The target is a bacterial acylphosphatase.

Target sequence: MPSDCKGCMAMIRKHIYYKGRVQGVGFRYTALRTARNFEVAGYVQNQMDGSVELVVEGESPQVEEFLADLAGAMGRYIRQVQEGEEPYTGEFIGFDVK

Starting minibinder: NRRVEYLEAMGYFARHQYPRLTAEQRRAVDEFLRLADRAIARYRETGDEAELRRSIREAFEPFRRGMLSARRDGLLDPDDADDLDGLVAMARQ

Here is the predicted structure of the unmutated complex.
Amino acid sequence: MPSDCKGCMAMIRKHIYYKGRVQGVGFRYTALRTARNFEVAGYVQNQMDGSVELVVEGESPQVEEFLADLAGAMGRYIRQVQEGEEPYTGEFIGFDVK
Amino acid sequence: NRRVEYLEAMGYFARHQYPRLTAEQRRAVDEFLRLADRAIARYRETGDEAELRRSIREAFEPFRRGMLSARRDGLLDPDDADDLDGLVAMARQ
Repeated sequence: MPSDCKGCMAMIRKHIYYKGRVQGVGFRYTALRTARNFEVAGYVQNQMDGSVELVVEGESPQVEEFLADLAGAMGRYIRQVQEGEEPYTGEFIGFDVK
Repeated sequence: NRRVEYLEAMGYFARHQYPRLTAEQRRAVDEFLRLADRAIARYRETGDEAELRRSIREAFEPFRRGMLSARRDGLLDPDDADDLDGLVAMARQ
């Protein structure tokens, strides 16, 4: 049954700041590579305060698997994750490095 | 496999720079991409981690040659130049 999918069809948006030694370590290009394996859209961007901002949208399982995979790849550089959820917008076409 | 993932991230980095590069730098990137594709294909066929590590070290030289040359010439995207050292460090692990 499609429409009332238990967690598989919900479109979500995550807005995340990664803190730690996250700039200058290939984080953004690792995120771009990882995003190619999932049906997700959004962006990743270095912040002036040394954190990395990531905004990602998609079906909940795709977003969650993307984030888990990225954390596995880059976890040794991450000391803190500030994660929020926002309403899905559909504004992104693909996943970009900014 | 994390080593495959890092090799692929290096590929995305290099492809992003490609339009900015000299012909010589593009040839170095082309060599890297061929070696990387071969290493990944062999790993998917064999599962041999030691061979993968050796293949990554081999692919590393043309990547570094092309990208350090491009950085020296001021050709890399300015927002990406800092990530080169990190990608190199990850691939060496």

All structures and effects on binding described here come from computed models of the complex, not from measurement.

If Tyr12→Ser + Leu87→Arg is introduced into the binder, binding is predicted to weaken. Tyr12, on helix 1, lies against target Leu32, Arg33 and Arg36, while Leu87, on helix 4, covers target Gly26. Serine offers far less surface, and arginine puts a charge where a nonpolar group sat. The variant has no reliable docked position, and the starting design remains the current lead.

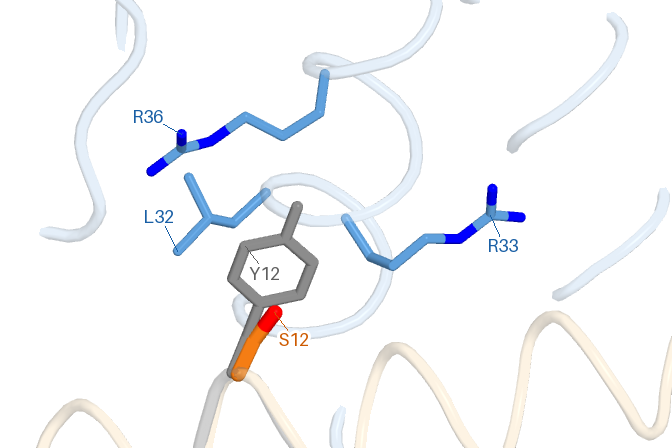
Tyr12→Ser laid onto the earlier design's pose, with the old side chain gray, the new one orange and target Leu32, Arg33 and Arg36 blue. Each close-up shows one of several predicted models, with close polar atoms joined by dashes; the text counts only contacts that most of the models share.

Variant Arg2→Met + Met90→Val, modelled against the target, shows a loss in affinity. Arg2, at the start of helix 1, forms a salt bridge with target Asp69, hydrogen-bonds to the Gly72 backbone and touches Ala73. Methionine can replace neither polar interaction, which may be why the placement becomes uncertain. Met90, on helix 4, only grazes the target.

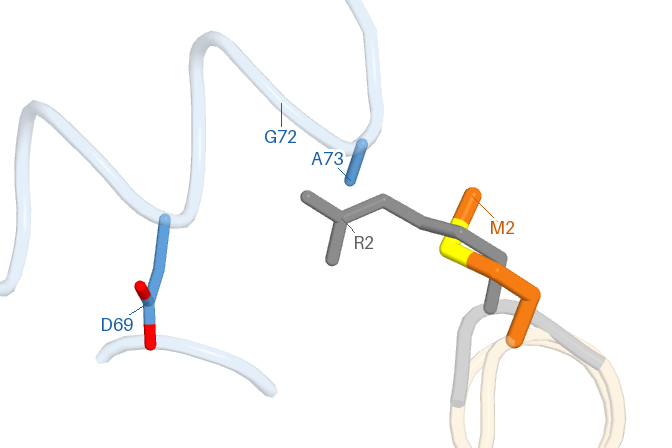
Arg2→Met beside target Asp69, Gly72 and Ala73.

With Tyr12→Asp + Met90→Tyr introduced, predicted affinity falls. Aspartate might complement target Arg33 and Arg36, but it gives up the ring's packing, while position 90 gains bulk near target Val25 and Tyr77. No dependable complex emerges to show which matters.

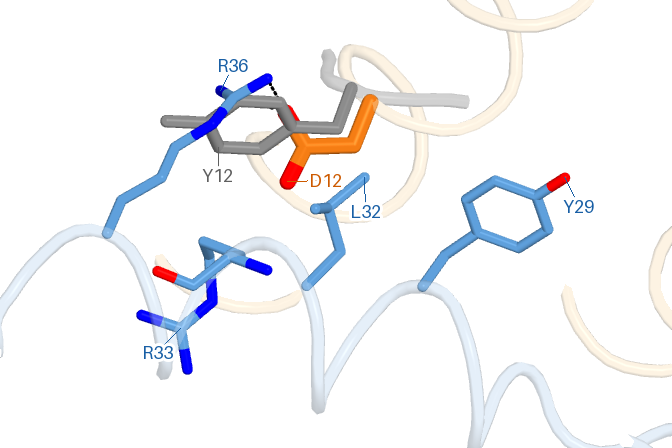
Tyr12→Asp among target Tyr29, Leu32, Arg33 and Arg36.

Due to Glu5→Ala + Tyr12→Phe + Phe13→Asn + Asp83→Glu, the modelled interaction is undermined and its geometry is left unresolved. On helix 1, the mutations shorten the side chain touching target Arg33, remove the hydroxyl of Tyr12 and take away the ring resting on target Tyr29. On helix 4, Asp83 hydrogen-bonds to the backbone of target Gly24 and Gly26 and pairs with Arg28. Glutamate keeps the charge but may overreach this loop.

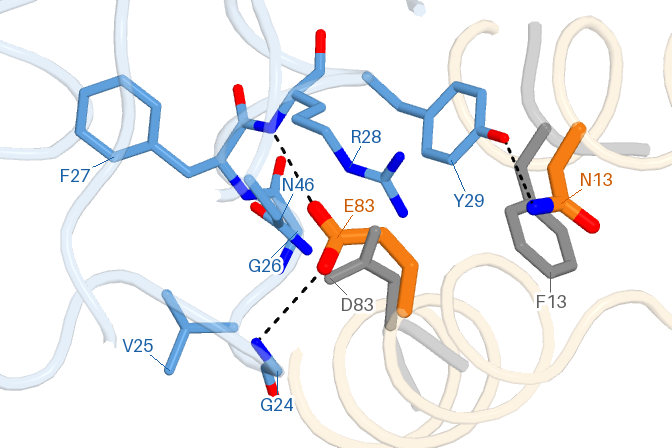
Asp83→Glu and Phe13→Asn with target Gly24 through Tyr29 and Asn46.

Asp80→Trp + Asp82→Leu, when placed in the current lead, shifts predicted binding unfavorably. Both sit on helix 4, where Asp82 merely brushes target Gly24 but Asp80 forms a salt bridge with target Arg28 and a hydrogen bond with Tyr29. Losing the Asp80 carboxylate is the likelier reason that the binder no longer docks convincingly.

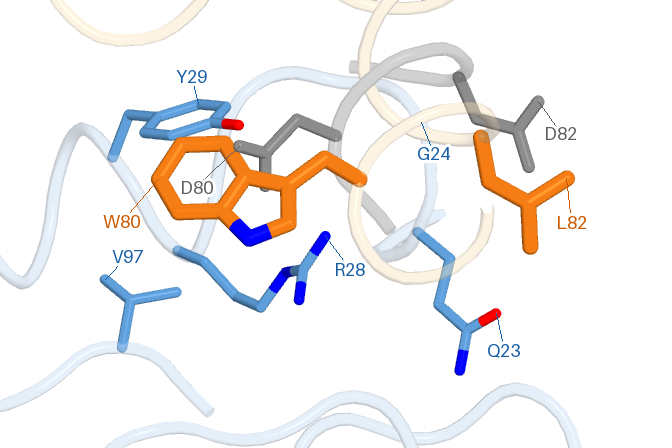
Asp80→Trp and Asp82→Leu near target Gly24, Arg28 and Tyr29.

If Arg2→Trp + Tyr12→Arg + Asp83→Gln + Met90→Asn is introduced, binding is expected to weaken. The binder gives up the charges that pair with target Asp69 and Arg28, and brings an arginine toward target Arg33 and Arg36. Poorer charge matching is a plausible cause, although the model is too uncertain to show new contacts.

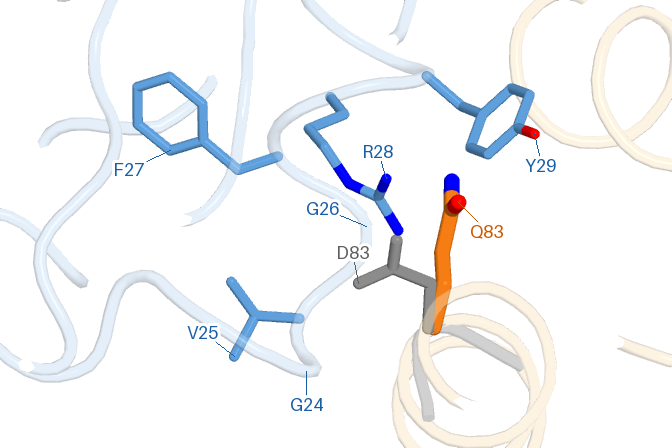
Asp83→Gln laid onto the earlier design's pose, beside target Gly24 through Tyr29.

Variant His16→Met + Asp83→Ser gives a computed loss in affinity, with no well-defined binding mode. Methionine replaces a helix 1 ring that leans on target Tyr29. Serine can still form hydrogen bonds, but it is shorter than aspartate and has no charge to offer target Arg28.

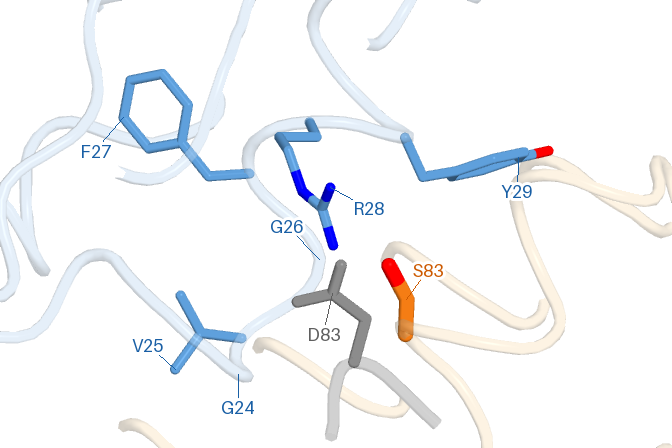
Asp83→Ser facing target Gly24 through Tyr29.

With Tyr12→Glu + Asp79→Glu + Asp83→Asn + Met90→Val introduced, predicted affinity drops. Asp79, on helix 4, bonds to target Arg28 through its backbone, which glutamate could in principle preserve. Asparagine at 83 keeps the shape of aspartate without its charge, and position 12 loses its ring. These effects cannot be separated, and the docking is unreliable.

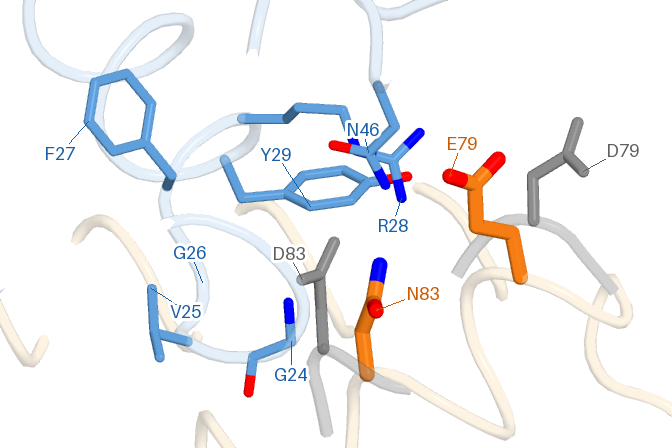
Asp83→Asn and Asp79→Glu laid onto the earlier design's pose, with target Gly24 through Tyr29 and Asn46.

Due to Ala9→Ile + Gly86→Phe, the predicted interaction is greatly reinforced. Both original residues are small and scarcely reach the target. Ile9, on helix 1, now nestles against target Tyr29, Thr30 and Arg33, and Phe86, on helix 4, meets target Val25 and Tyr77. Binder Asp83 also gains packing with target Gly24. Nonpolar bulk probably fills underused space, though neither mutation is tested alone. This variant becomes the current lead.

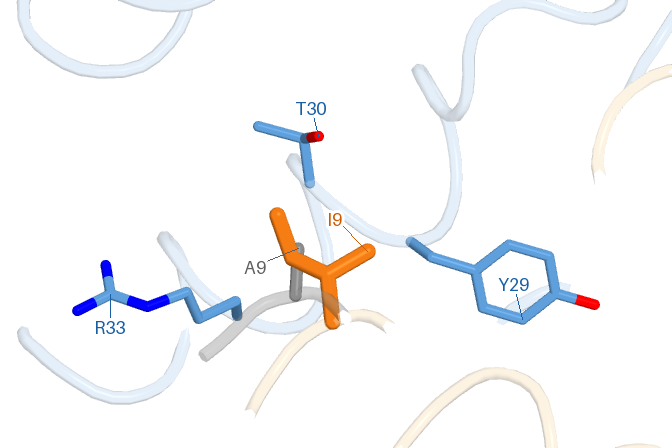
Ala9→Ile against target Tyr29, Thr30 and Arg33.

Tyr12→Asp + Asp79→Ser, when placed in the current lead, shifts modelled binding unfavorably. Asp12 still touches target Leu32 and trades a hydrogen bond to Arg36 for a salt bridge, but packing against both target arginines is lost. Ser79 keeps the backbone bond to target Arg28. Elsewhere, binder Asp83 gains a bond to the target Val25 backbone, and binder Arg15 comes near the like-charged target Arg36. These mixed changes give no clear cause, but show that a new salt bridge does not guarantee a gain.

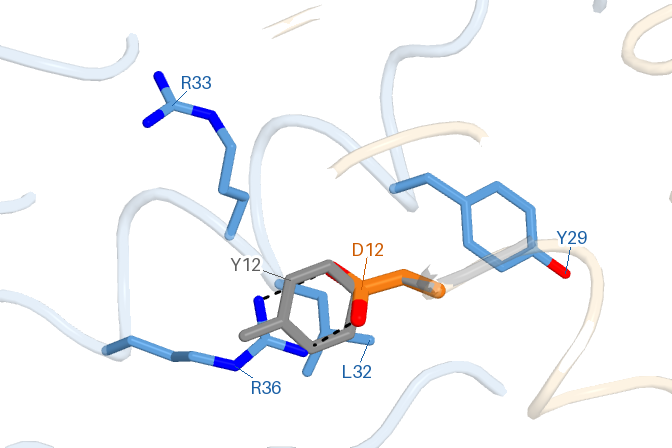
Tyr12→Asp beside target Tyr29, Leu32, Arg33 and Arg36.

If Tyr12→Ala + Ala14→Gly is introduced, binding is predicted to improve. Ala12 retains only the contact with target Leu32, and position 14, also on helix 1, has no lasting contact before or after. New hydrogen bonds join binder Gln17 to target Tyr29 and binder Asp79 to target Asn46, although Asp83 loses its packing with target Gly24 and Arg15 approaches target Arg36. The smaller residues may let the binder settle differently. Both mutations are carried forward.

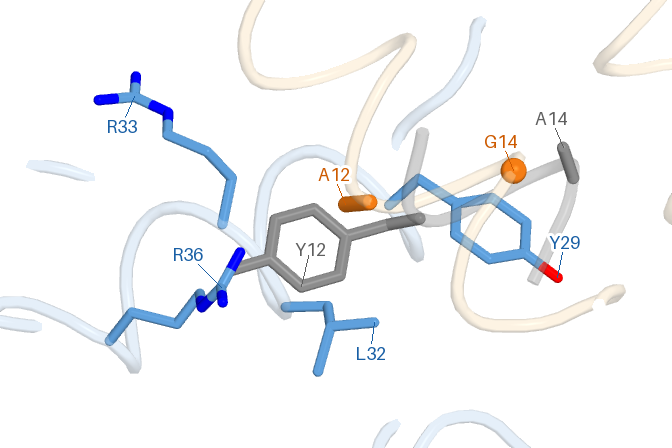
Tyr12→Ala and Ala14→Gly with target Tyr29, Leu32, Arg33 and Arg36.

Variant Glu5→Arg + Ile9→Val + Asp77→Ser + Val88→Ile shows a computed gain in affinity. Position 5 shifts its packing from target Arg33 to Ala73, and Val9 keeps target Tyr29 and Thr30 while releasing Arg33. Glu5 lies near target Asp69 in the starting design, so a positive charge may suit this region better, though no salt bridge appears. Binder positions 77, in a loop, and 88, on helix 4, make no persistent contact. All four mutations enter the current lead.

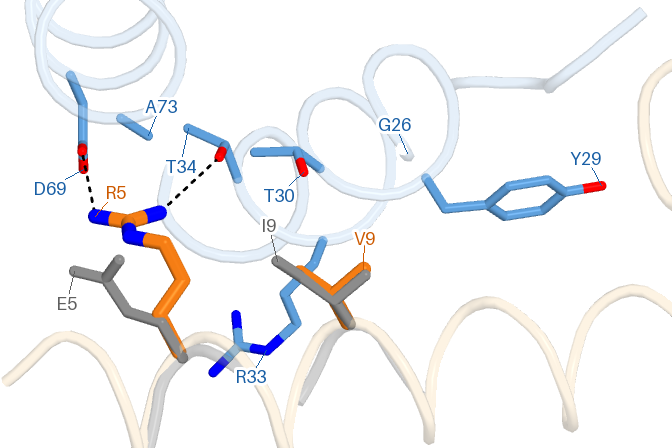
Ile9→Val and Glu5→Arg near target Tyr29, Thr30, Arg33, Asp69 and Ala73.

With Arg15→Gln + Asp79→Glu introduced, predicted affinity holds about steady. Gln15 replaces the like-charge approach to target Arg36 with a hydrogen bond. Glu79 exchanges the hydrogen bond to target Asn46 for a salt bridge with Arg28, while binder Ala12 loses touch with target Leu32. Gains and losses appear to cancel, and the current lead is unchanged.

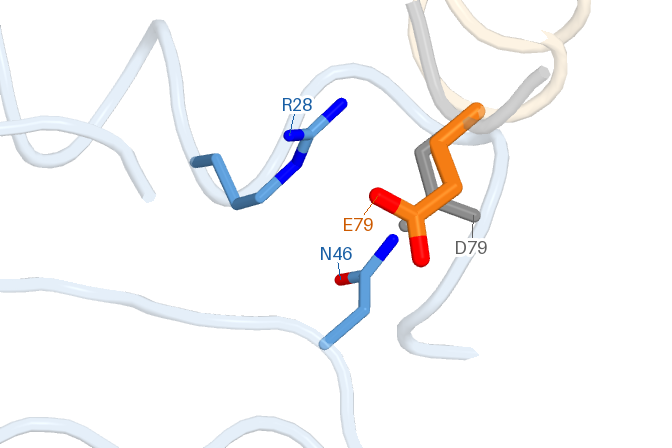
Asp79→Glu with target Arg28 and Asn46.

Due to Asp80→Leu + Phe86→Pro, the modelled interaction is severely undermined, leaving no trustworthy arrangement. Leucine cannot reproduce the polar bonds to target Arg28 and Tyr29. Proline removes the ring that now covers target Gly24, Val25 and Tyr77, and may also distort helix 4.

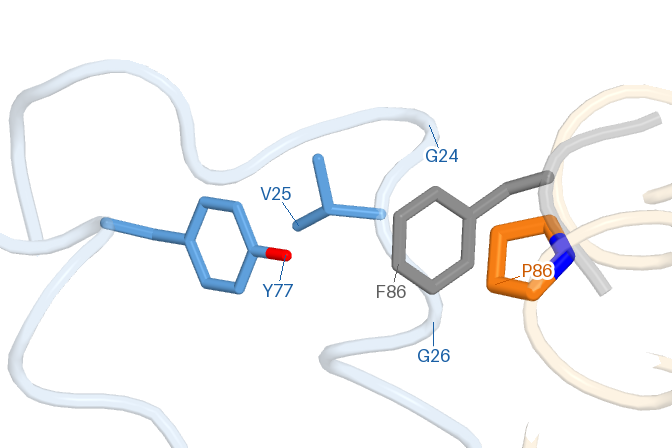
Phe86→Pro beside target Gly24, Val25, Gly26 and Tyr77.

Val9→Leu + His16→Arg, when placed in the current lead, shifts predicted binding sharply for the worse. In the lead, His16 packs against target Tyr29 and Val97, hydrogen-bonding to the former and to the backbone of the latter. A long, charged arginine is unlikely to copy this geometry. Leucine branches farther from the backbone than valine or isoleucine and may fit less well at target Tyr29 and Thr30. No credible complex is available to check either idea.

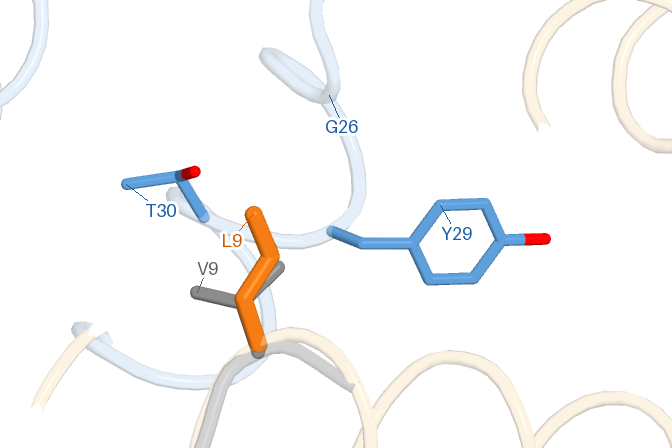
Val9→Leu laid onto the earlier design's pose, with target Gly26, Tyr29 and Thr30.

If His16→Arg + Phe86→Asp is introduced, binding is expected to weaken greatly. The histidine is again lost, and a carboxylate, which is costly to remove from water, replaces the ring on target Val25 and Tyr77. Disturbing both helices together may explain why the binder finds no definite position.

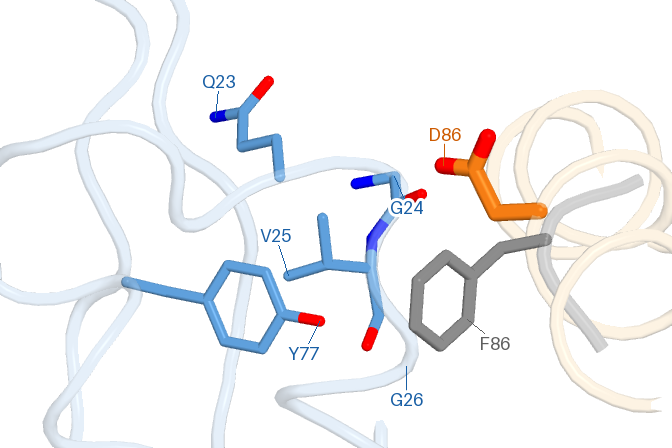
Phe86→Asp laid onto the earlier design's pose, near target Gln23 through Gly26 and Tyr77.

Variant Arg5→Phe + Phe13→Val gives a predicted loss in affinity. Phe5 keeps target Ala73 and adds Thr30, Val13 still touches target Tyr29, and binder Asp83 gains contacts with target Gly24 and Gly26, while Ala12 parts from target Leu32. The contacts do not readily explain the loss, though the missing charge at 5 or the smaller surface at 13 could contribute.

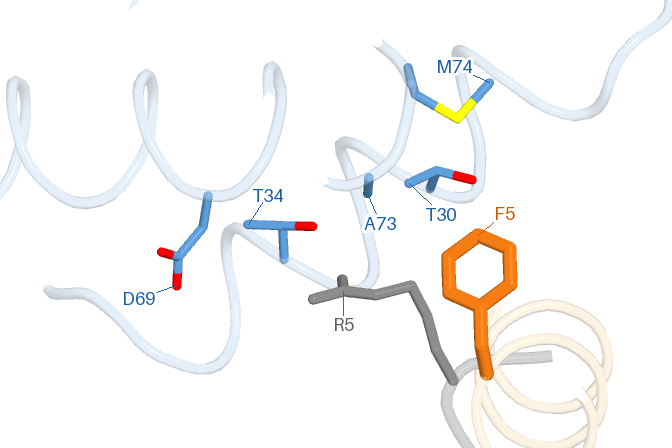
Arg5→Phe among target Thr30, Thr34, Asp69, Ala73 and Met74.

With Gln17→Tyr + Asp83→His introduced, computed affinity falls steeply and the docking becomes doubtful. A bulky ring replaces the amide bonded to target Tyr29. Histidine lacks the carboxylate that, in the current lead, engages both the backbone of target Val25 and Gly26 and the charge of Arg28.

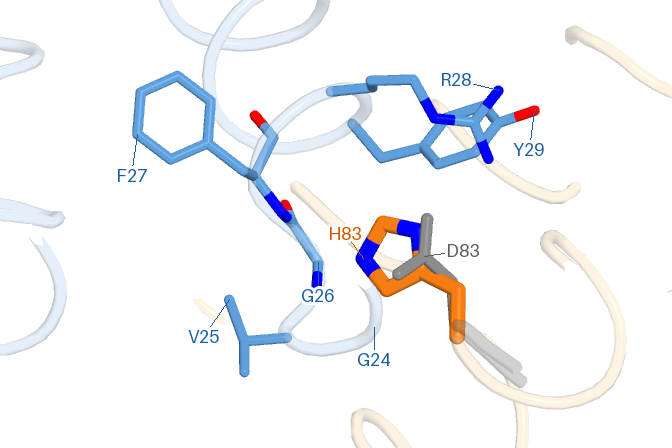
Asp83→His laid onto the earlier design's pose, facing target Gly24 through Tyr29.

Due to Val9→Tyr + Asp83→Thr, the predicted interaction is badly undermined, with no clear bound structure. Tyrosine may be too large for the space at target Tyr29 and Thr30, and threonine cannot form the salt bridge with target Arg28.

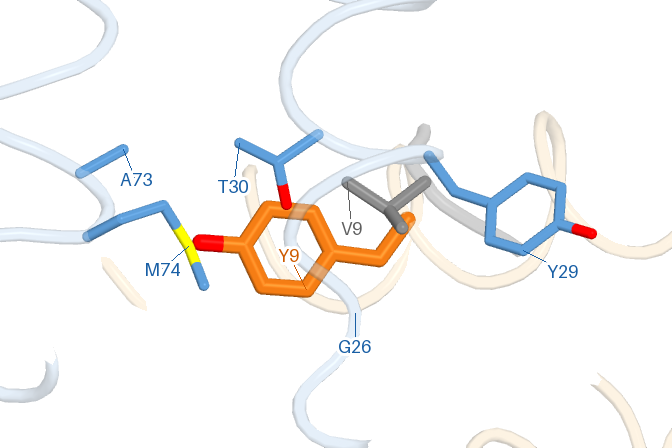
Val9→Tyr near target Gly26, Tyr29, Thr30, Ala73 and Met74.

The best design overall carries Glu5→Arg + Ala9→Val + Tyr12→Ala + Ala14→Gly + Asp77→Ser + Gly86→Phe + Val88→Ile. Its interface is modelled with confidence, and it is predicted to bind far better than the starting design.

Final sequence: NRRVRYLEVMGAFGRHQYPRLTAEQRRAVDEFLRLADRAIARYRETGDEAELRRSIREAFEPFRRGMLSARRDGLLSPDDADDLDFLIAMARQ

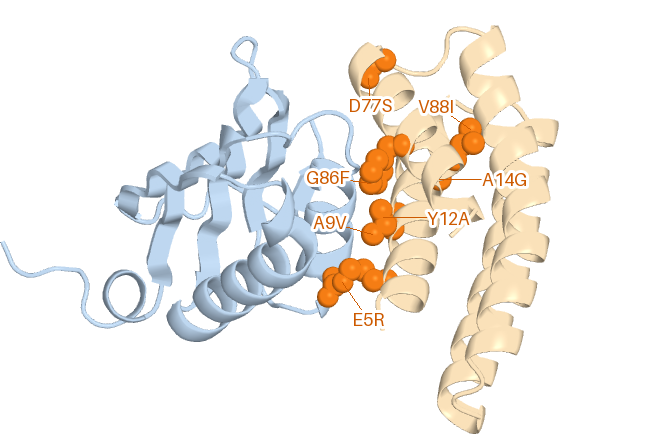
The final complex, with the target pale blue, the binder pale orange and the side chains that differ from the start as orange spheres.

The predictions favor a binder that engages the target's Gly24 to Gly26 loop and the adjoining Arg28, Tyr29 and Thr30 with two helices. On helix 4, they favor short carboxylates: Asp83 for the target's loop backbone and Arg28, and Asp80 for target Arg28 and Tyr29. Asp79 reaches target Asn46 and appears to tolerate glutamate, while a large nonpolar ring at 86 covers target Val25 and Tyr77.

On helix 1, they favor valine or isoleucine at 9, with Phe13, His16 and Gln17 gathered around target Tyr29 and His16 also reaching target Val97. Glu8 pairs with target Arg33, Arg5 rests on target Ala73, and alanine suffices at 12.

They disfavor replacing Asp80, Asp83, Phe13, His16 or Phe86, and placing leucine or tyrosine at binder position 9. Every such variant fares worse in the models, though always in the company of other mutations, so each single preference remains an inference.